Client: My target is phosphoribosyl-ATP pyrophosphatase from Burkholderiales: MTHDSLSPVAAPAVHSGDALARLAAVIESRKPANGGDADKSYVARLLHKGPDAFLKKIGEEATEVVMAAKDVDHGADASKLVYEVADLWFHSMIALAHYGLAPADVVAELERREGTSGIEEKALRKSLQRAAEEAQP

My starting design is a 71-residue minibinder: SLFDMLEELERRAEEMSDEELDEFFERLKDEFKEEYGDDEDIFDHVMDRLFFIFFGYNEELLDRAYRILFQ

Modelled complex:
């Protein structure tokens, strides 16, 4: 008998578990369409620079996550890994916002996978991918 | 050094007054310019650190820090 590794307590997201939602709201408020000013806000600056810039940051931060994990393997404090993963998530959230999405959309996808077996999920994804490809001109 | 200052800020920001923080941001800008000039990658890294120090705590201070360092 094995316990399911799905325990718990999600990382103590801020008391509410809403840190990603709050960050997403800040990012949304800083979009050019919402009056974000690249001269006054760093988040607005990132959004203004455009997708080539923040997509490049995602690749760079992914490398930093790998490097931080190696450093932890060799004695660095594990918090270094948490920091780099948070930085990767932040830039990923910038990208999501640019394309009209939010972390809630990622959470919804993960929750969908929770309710579907791995086999059924793979079959569903393949069907949806094929339908999307057939719809393209 | 610049990164030593960021580490100090991370420990002490919640106990610093707005005036102390503004003075700290000016010193941070001076240190950045002295060590790295106008290196845009280092600037972005500093701003990423400041964002996480102040996120959910005081976004107005983050924007003030950005204005001080950027301009």
């Amino acid at each position: 008998m094995t316990h399911d590794s799905l325990s718990p307590v999600a990382a103590p997201a801020v008391h509410s578990g809403d840190a990603l939602a709050r960050l997403a709201a800040v990012i949304e408020s800083r979009k050019p369409a919402n009056g974000g000013d690249a001269d006054k806000s760093y988040v607005a600056r990132l959004l203004h620079k455009g997708p080539d810039a923040f997509l490049k940051k995602i690749g760079e931060e992914a490398t930093e996550v790998v490097m931080a994990a190696k450093d932890v393997d060799h004695g660095a404090d594990a918090s270094k890994l948490v920091y780099e993963v948070a930085d990767l998530w932040f830039h990923s959230m910038i990208a999501l916002a640019h394309y009209g999405l939010a972390p809630a959309d990622v959470v919804a996808e993960l929750e969908r996978r929770e309710g579907t077996s791995g086999i059924e999920e793979k079959a569903l994804r393949k069907s949806l991918q094929r339908a999307a490809e057939e719809a393209q001109p | 050094s610049l990164f030593d200052m960021l580490e100090e800020l991370e420990r002490r920001a919640e106990e610093m007054s707005d005036e102390e923080l503004d003075e700290f941001f000016e010193r941070l800008k001076d240190e950045f310019k002295e060590e790295y000039g106008d290196d845009e990658d280092i600037f972005d890294h500093v701003m990423d650190r400041l964002f996480f120090i102040f996120f959910g705590y005081n976004e107005e201070l983050l924007d003030r820090a950005y204005r001080i360092l950027f301009q």

What does the site look like?

Consultant: Every structure and outcome here is a computed prediction, with no binding measurements behind it. The target offers a hydrophobic patch around L23, A86 and F90, with Y42, charged side chains and a loop from A38 to S41 nearby. The binder meets this surface with helices 3 and 4.

Client: The first trial mutates the binder with F51V in helix 3, and R67Q and F70Q in helix 4. What happens?

Consultant: Predicted binding is far weaker, with no reliable complex. Binder F51 lay against target L23 and F90, R67 against target K40, and F70 at the rim. Valine may underfill the patch, but the three mutations are not separated.

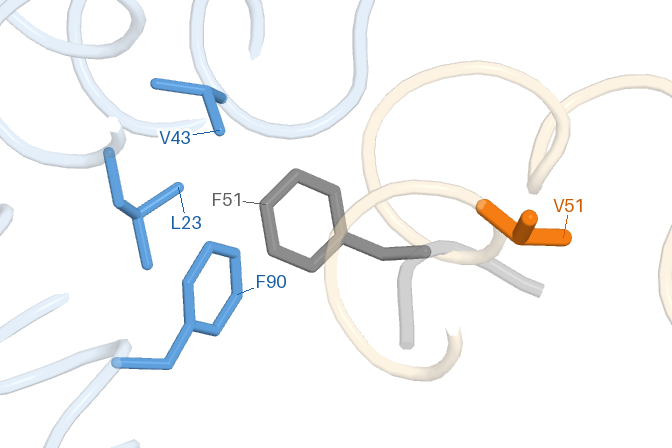
F51V near target L23, V43 and F90, with the old side chain gray, the new one orange and target residues blue. Dashes in these pictures mark polar contacts in a single prediction; some don't hold up in repeat predictions, and the text doesn't count them.

Client: And F70Q alone?

Consultant: Predicted binding is about the same. Phenylalanine only grazed target D39 and R45, whereas glutamine hydrogen-bonds to the D39 backbone. Losses elsewhere, including binder E40's salt bridge to target R45, may offset that. The start remains the current lead.

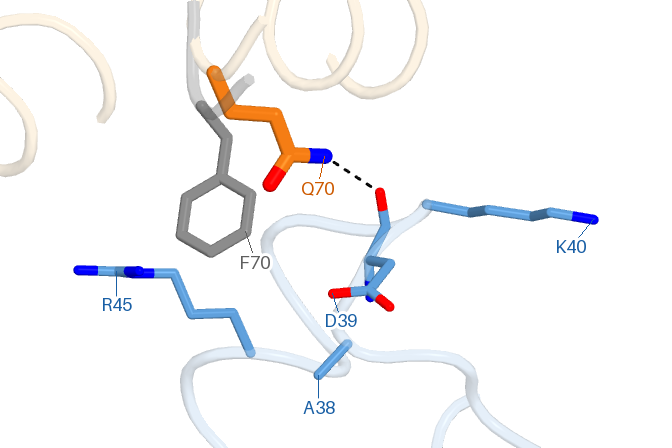
F70Q beside target D39 and R45.

Client: What about H45K in helix 3, with E60D, R67Q and F70Q in helix 4?

Consultant: This is a better predicted binder and becomes the current lead. Binder H45 had no stable partner, but K45 forms salt bridges with target E64 and E84. Binder Q67 stays against target K40, Q70 bonds to target D39's backbone, and binder D60 makes no lasting contact. The new charge pairing plausibly helps, though it is not isolated.

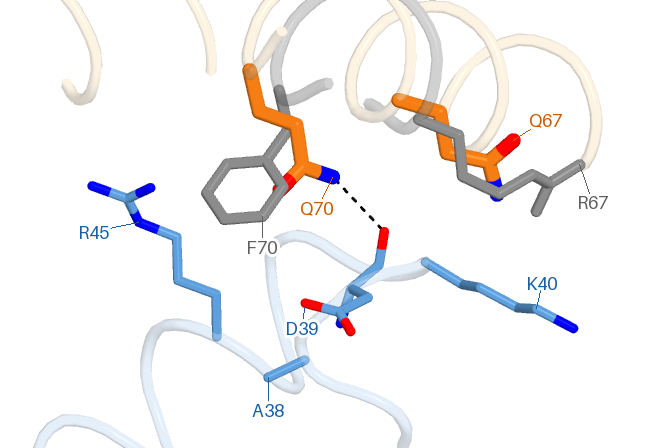
R67Q and F70Q with target D39 and K40.

Client: How do E40R in helix 3 and Y66P in helix 4 fare?

Consultant: The variant is expected to be a much weaker binder, and it finds no dependable position. Binder E40 paired with target K49, while Y66 lay along target residues 39 to 42 and bonded to the A38 backbone. Either charge reversal or a helix-distorting proline could be responsible.

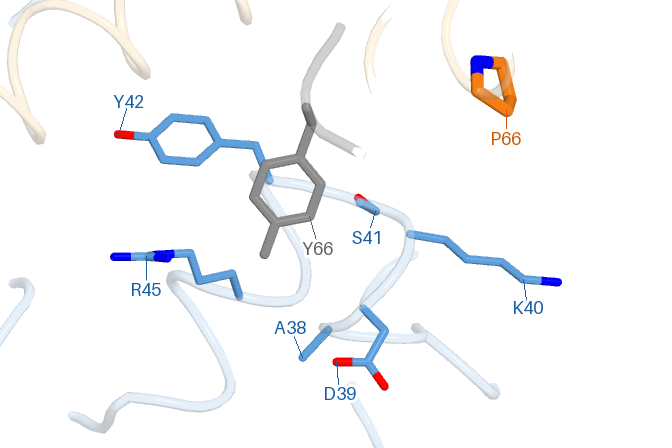
Y66P overlaid on the earlier pose, by target A38 to Y42.

Client: What does M47D do in helix 3?

Consultant: It makes predicted binding far weaker. Methionine rested on target Y42, and with aspartate no convincing complex forms. A short, charged side chain probably covers that ring poorly and is costly to bury.

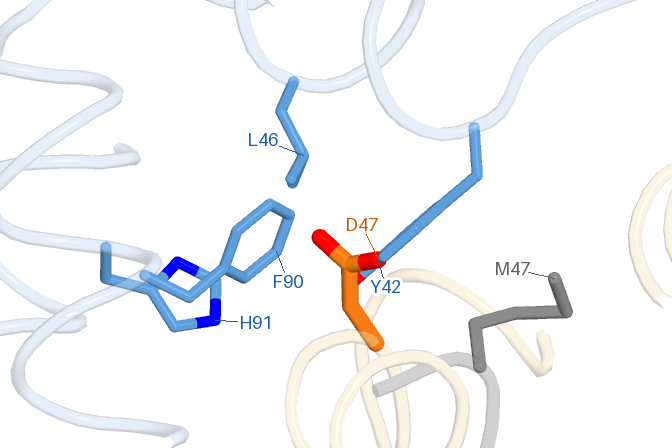
M47D overlaid on the earlier pose, near target Y42 and F90.

Client: And R49A, on the same helix?

Consultant: That gives a far poorer predicted binder, whose placement is uncertain. Arginine lay against target Y83, and alanine presumably lacks the reach to cover the ring.

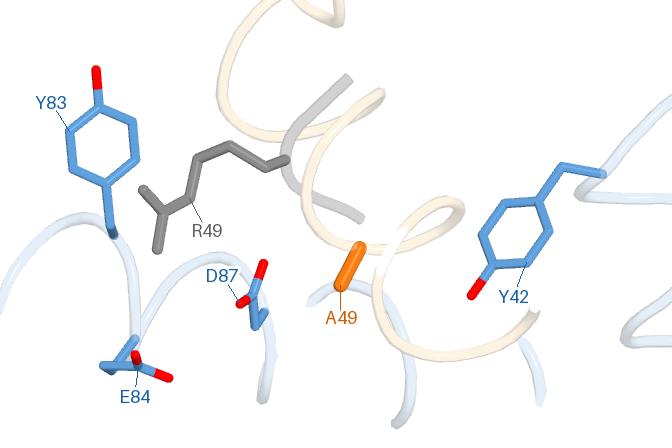
R49A overlaid on the earlier pose, near target Y83 and E84.

Client: Suppose helix 4 takes Y66R and Q67R?

Consultant: Predicted binding is much weaker, with no trustworthy arrangement. Binder position 67 has already touched target K40 as either glutamine or arginine, so suspicion falls on removing Y66's ring from the target loop.

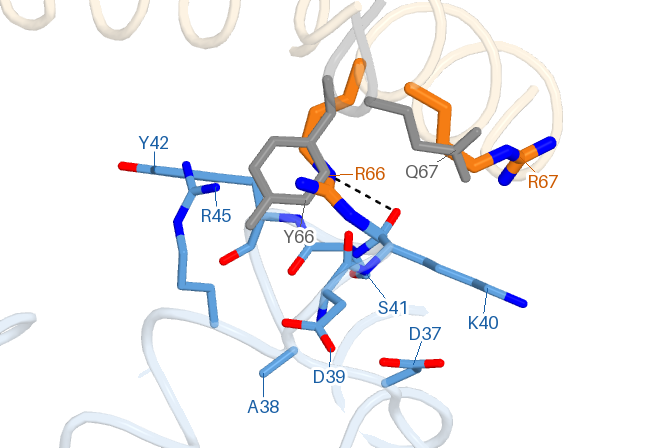
Y66R and Q67R along target D37 to Y42.

Client: What about D38N in a binder loop, together with Q70R?

Consultant: Predicted binding is essentially unchanged, so neither is kept. Binder residue 38 has no steady partner either way. R70 trades the backbone hydrogen bond to target D39 for a salt bridge with that residue, apparently an even exchange.

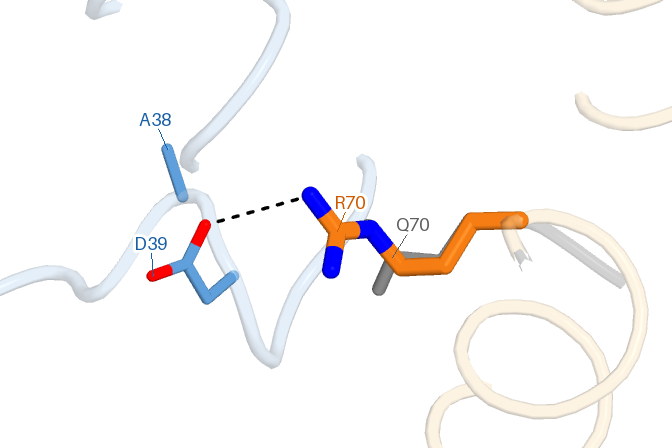
Q70R beside target A38 and D39.

Client: How does M47H compare with the current lead?

Consultant: It is a far poorer predicted binder, without a settled position. Histidine and aspartate both fall short here, suggesting that target Y42 favors methionine's flexible, nonpolar chain.

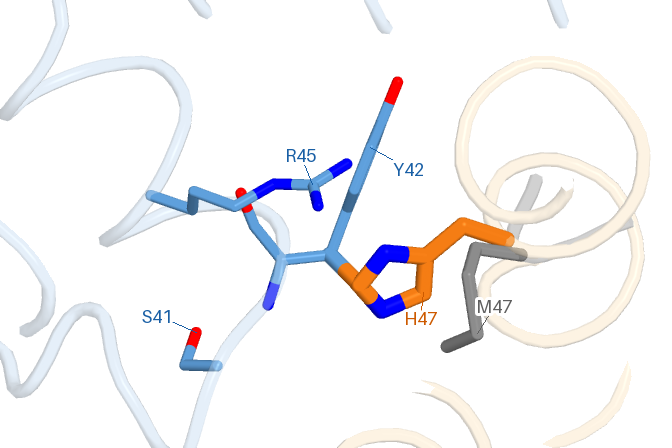
M47H near target S41, Y42 and R45.

Client: What comes of F43L, D48V and F51M, all in helix 3?

Consultant: Predicted binding is weaker. Binder L43 loses the contact with target R45. V48 gives up polar bonds to target Y42, K57 and H91 and instead rests on target D87 and F90. Binder M51 retains target V43 and F90 but loses L23. Any of these losses could contribute.

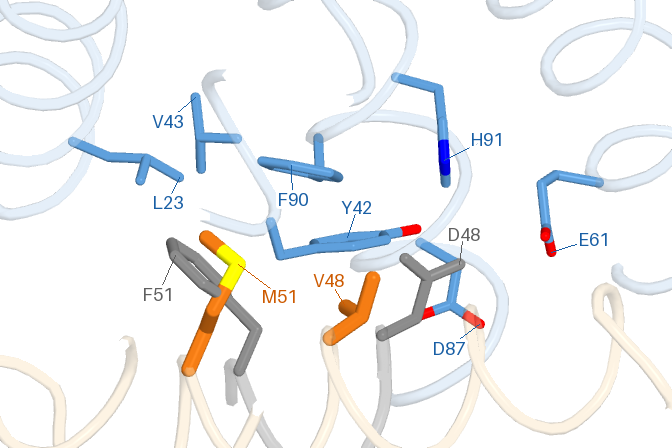
D48V and F51M among target L23, Y42, D87 and F90.

Client: And D41N, F51R and Y66R together?

Consultant: Expect a much weaker binder, as no credible complex emerges. Binder D41 had no regular contact, but F51 and Y66 both put rings against the target. Arginine at 51 would bring charge into the hydrophobic patch, a likely penalty.

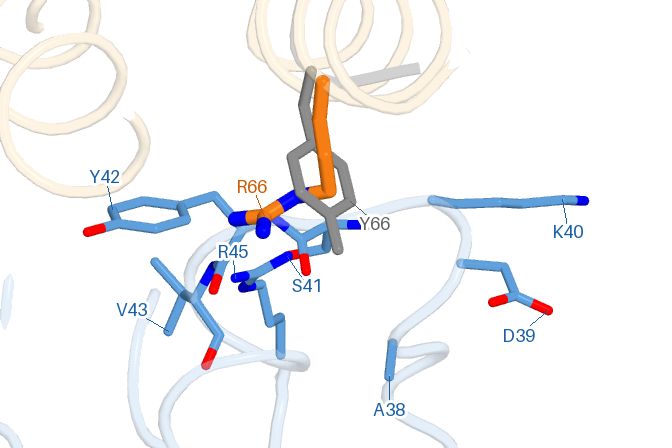
Y66R overlaid on the earlier pose, by target A38 to V43.

Client: What about E10Y in helix 1, with D44L and F52H in helix 3?

Consultant: Predicted binding is far weaker, and the new contacts cannot be trusted. Binder E10 hydrogen-bonded to target Y83, D44 paired with target R45 and K49, and F52 covered target A86. Removing two acids and making a packed ring more polar could each hurt.

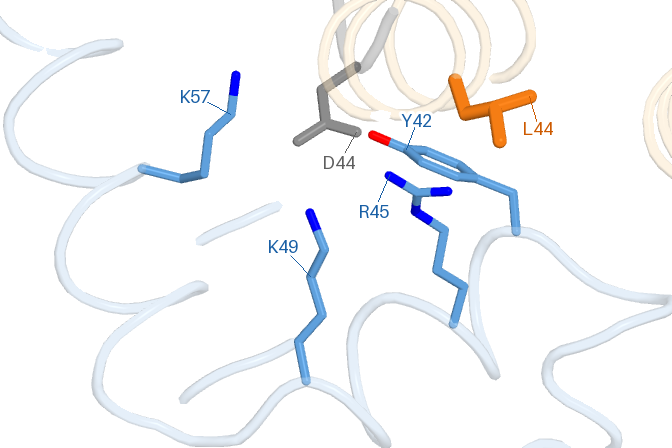
D44L overlaid on the earlier pose, near target R45, K49 and K57.

Client: How does the trial of D48T and F51V, plus E59A in helix 4, turn out?

Consultant: Predicted binding is stronger, and all three enter the current lead. Binder T48 and V51 sit against target F90, and A59 settles onto target V26, which glutamate only brushed. Replacing binder D48 sacrifices its polar bonds but may relieve repulsion from target E61 and D87, while binder D44 takes over the salt bridge to target K57. F51V also appeared in the first trial, so its merit may depend on its neighbors.

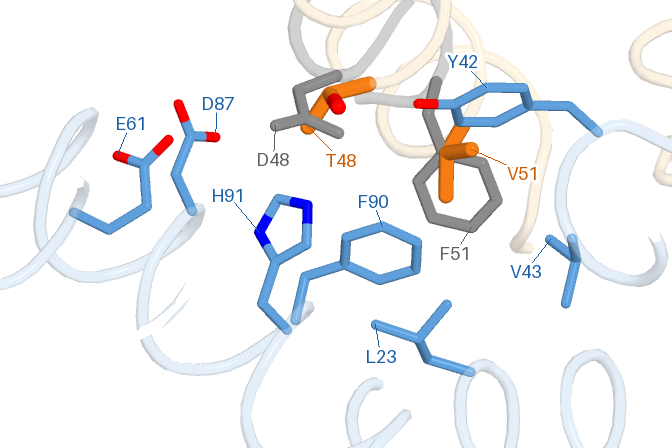
D48T and F51V among target E61, D87 and F90.

Client: From there, what do F43V, T48V and F52Y do?

Consultant: They yield a far poorer predicted binder with no clear docking position. Binder F43 lay on target Y42, T48 on target F90, and F52 on target A86, D87 and F90. Shrinking residue 43 or burying a hydroxyl at 52 might be costly. Valine at 48 features in a second setback, again with other mutations.

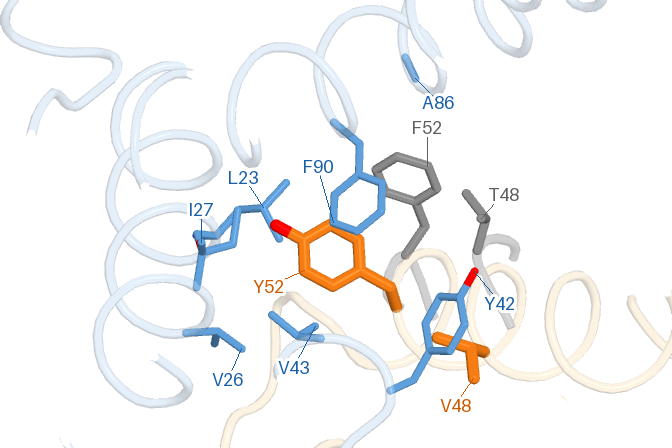
F52Y and T48V overlaid on the earlier pose, near target A86 and F90.

Client: And R49Y with G56E, both in helix 3?

Consultant: Predicted binding is much weaker, leaving the complex unresolved. In the current lead, R49 only skims target Y83, and G56 target R22. Such light contacts explain little, though glutamate may not fit where glycine sat, and position 49 was already sensitive to alanine.

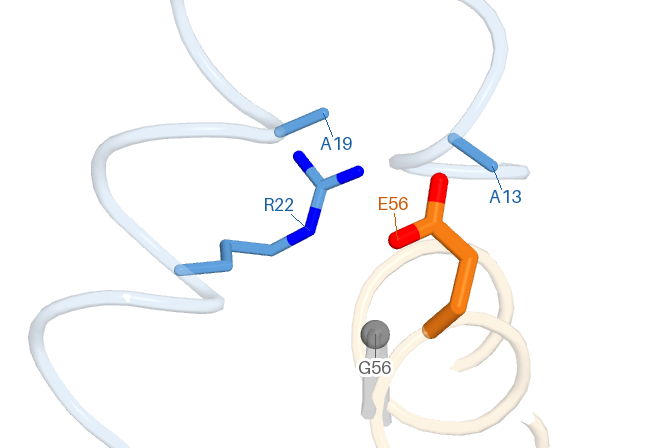
G56E overlaid on the earlier pose, near target A19 and R22.

Client: What about E14P in helix 1?

Consultant: It is expected to be a stronger binder and becomes the current lead. Neither residue touches the target consistently, so the contacts do not explain the gain.

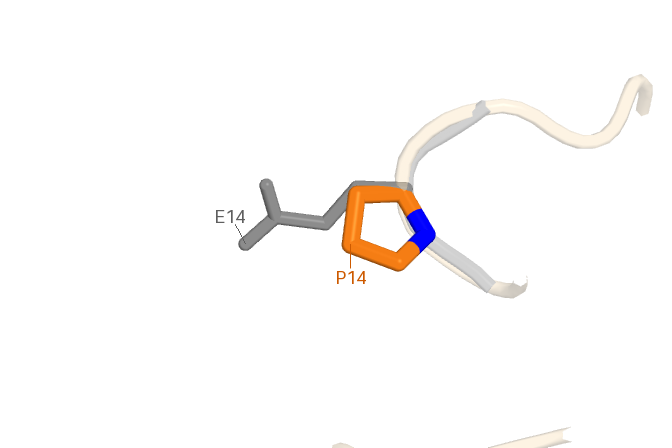
E14P, with no target residue close enough to draw.

Client: And L62A with L69F in helix 4?

Consultant: Predicted binding is stronger, and both are kept. Binder L62 only grazed target V43, and neither new residue holds a target contact. Elsewhere, binder V51 gains target V43 and D60 pairs with target R30, while binder A59 and Q70 lose hydrogen bonds. A small shift in helix packing may be responsible.

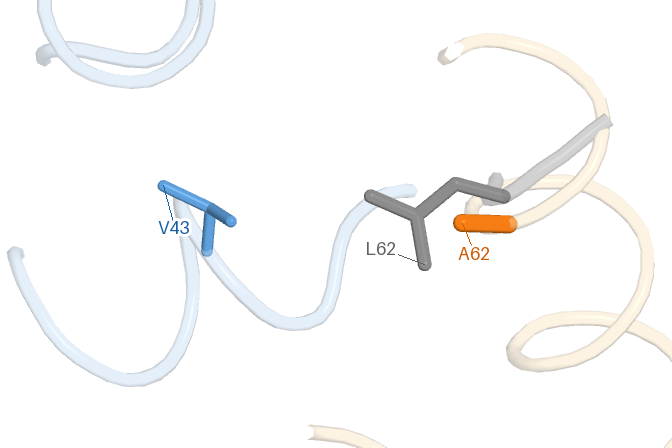
L62A near target V43.

Client: Which design is best overall?

Consultant: That one, a far better predicted binder than the start. It carries E14P, H45K, D48T, F51V, E59A, E60D, L62A, R67Q, L69F and F70Q: SLFDMLEELERRAPEMSDEELDEFFERLKDEFKEEYGDDEDIFDKVMTRLVFIFFGYNADLADRAYQIFQQ

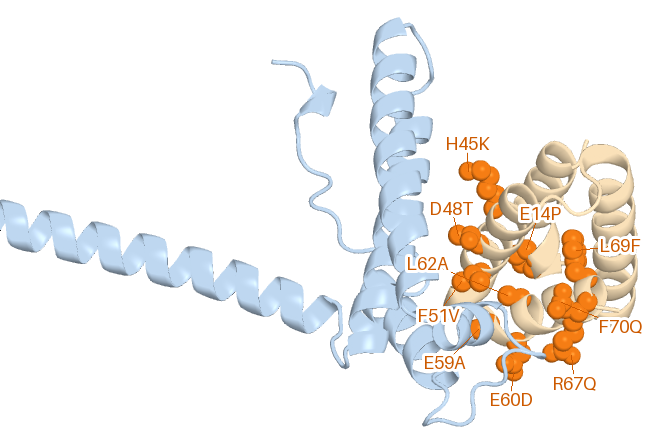
The final complex, with the target pale blue, the binder pale orange and side chains changed from the start as orange spheres.

Client: What does this target want from a binder?

Consultant: The predictions favor a largely nonpolar center on helix 3: binder F43 and M47 on target Y42, T48, V51 and F52 around target F90, and F55 by target L23. Binder R49 supplies a long side chain for target Y83, and Y66 a ring and hydrogen bond for the target loop.

Around that center they favor complementary charges, with binder D44 facing target K57, K45 facing target E64, and D60 and D63 facing target R30. Binder position 70 tolerates several side chains.

The clearest things to avoid are aspartate or histidine at binder position 47 and alanine at 49, each tried alone. Combined mutations also argue, less firmly, against replacing Y66, putting charge at 51 or making 52 more polar.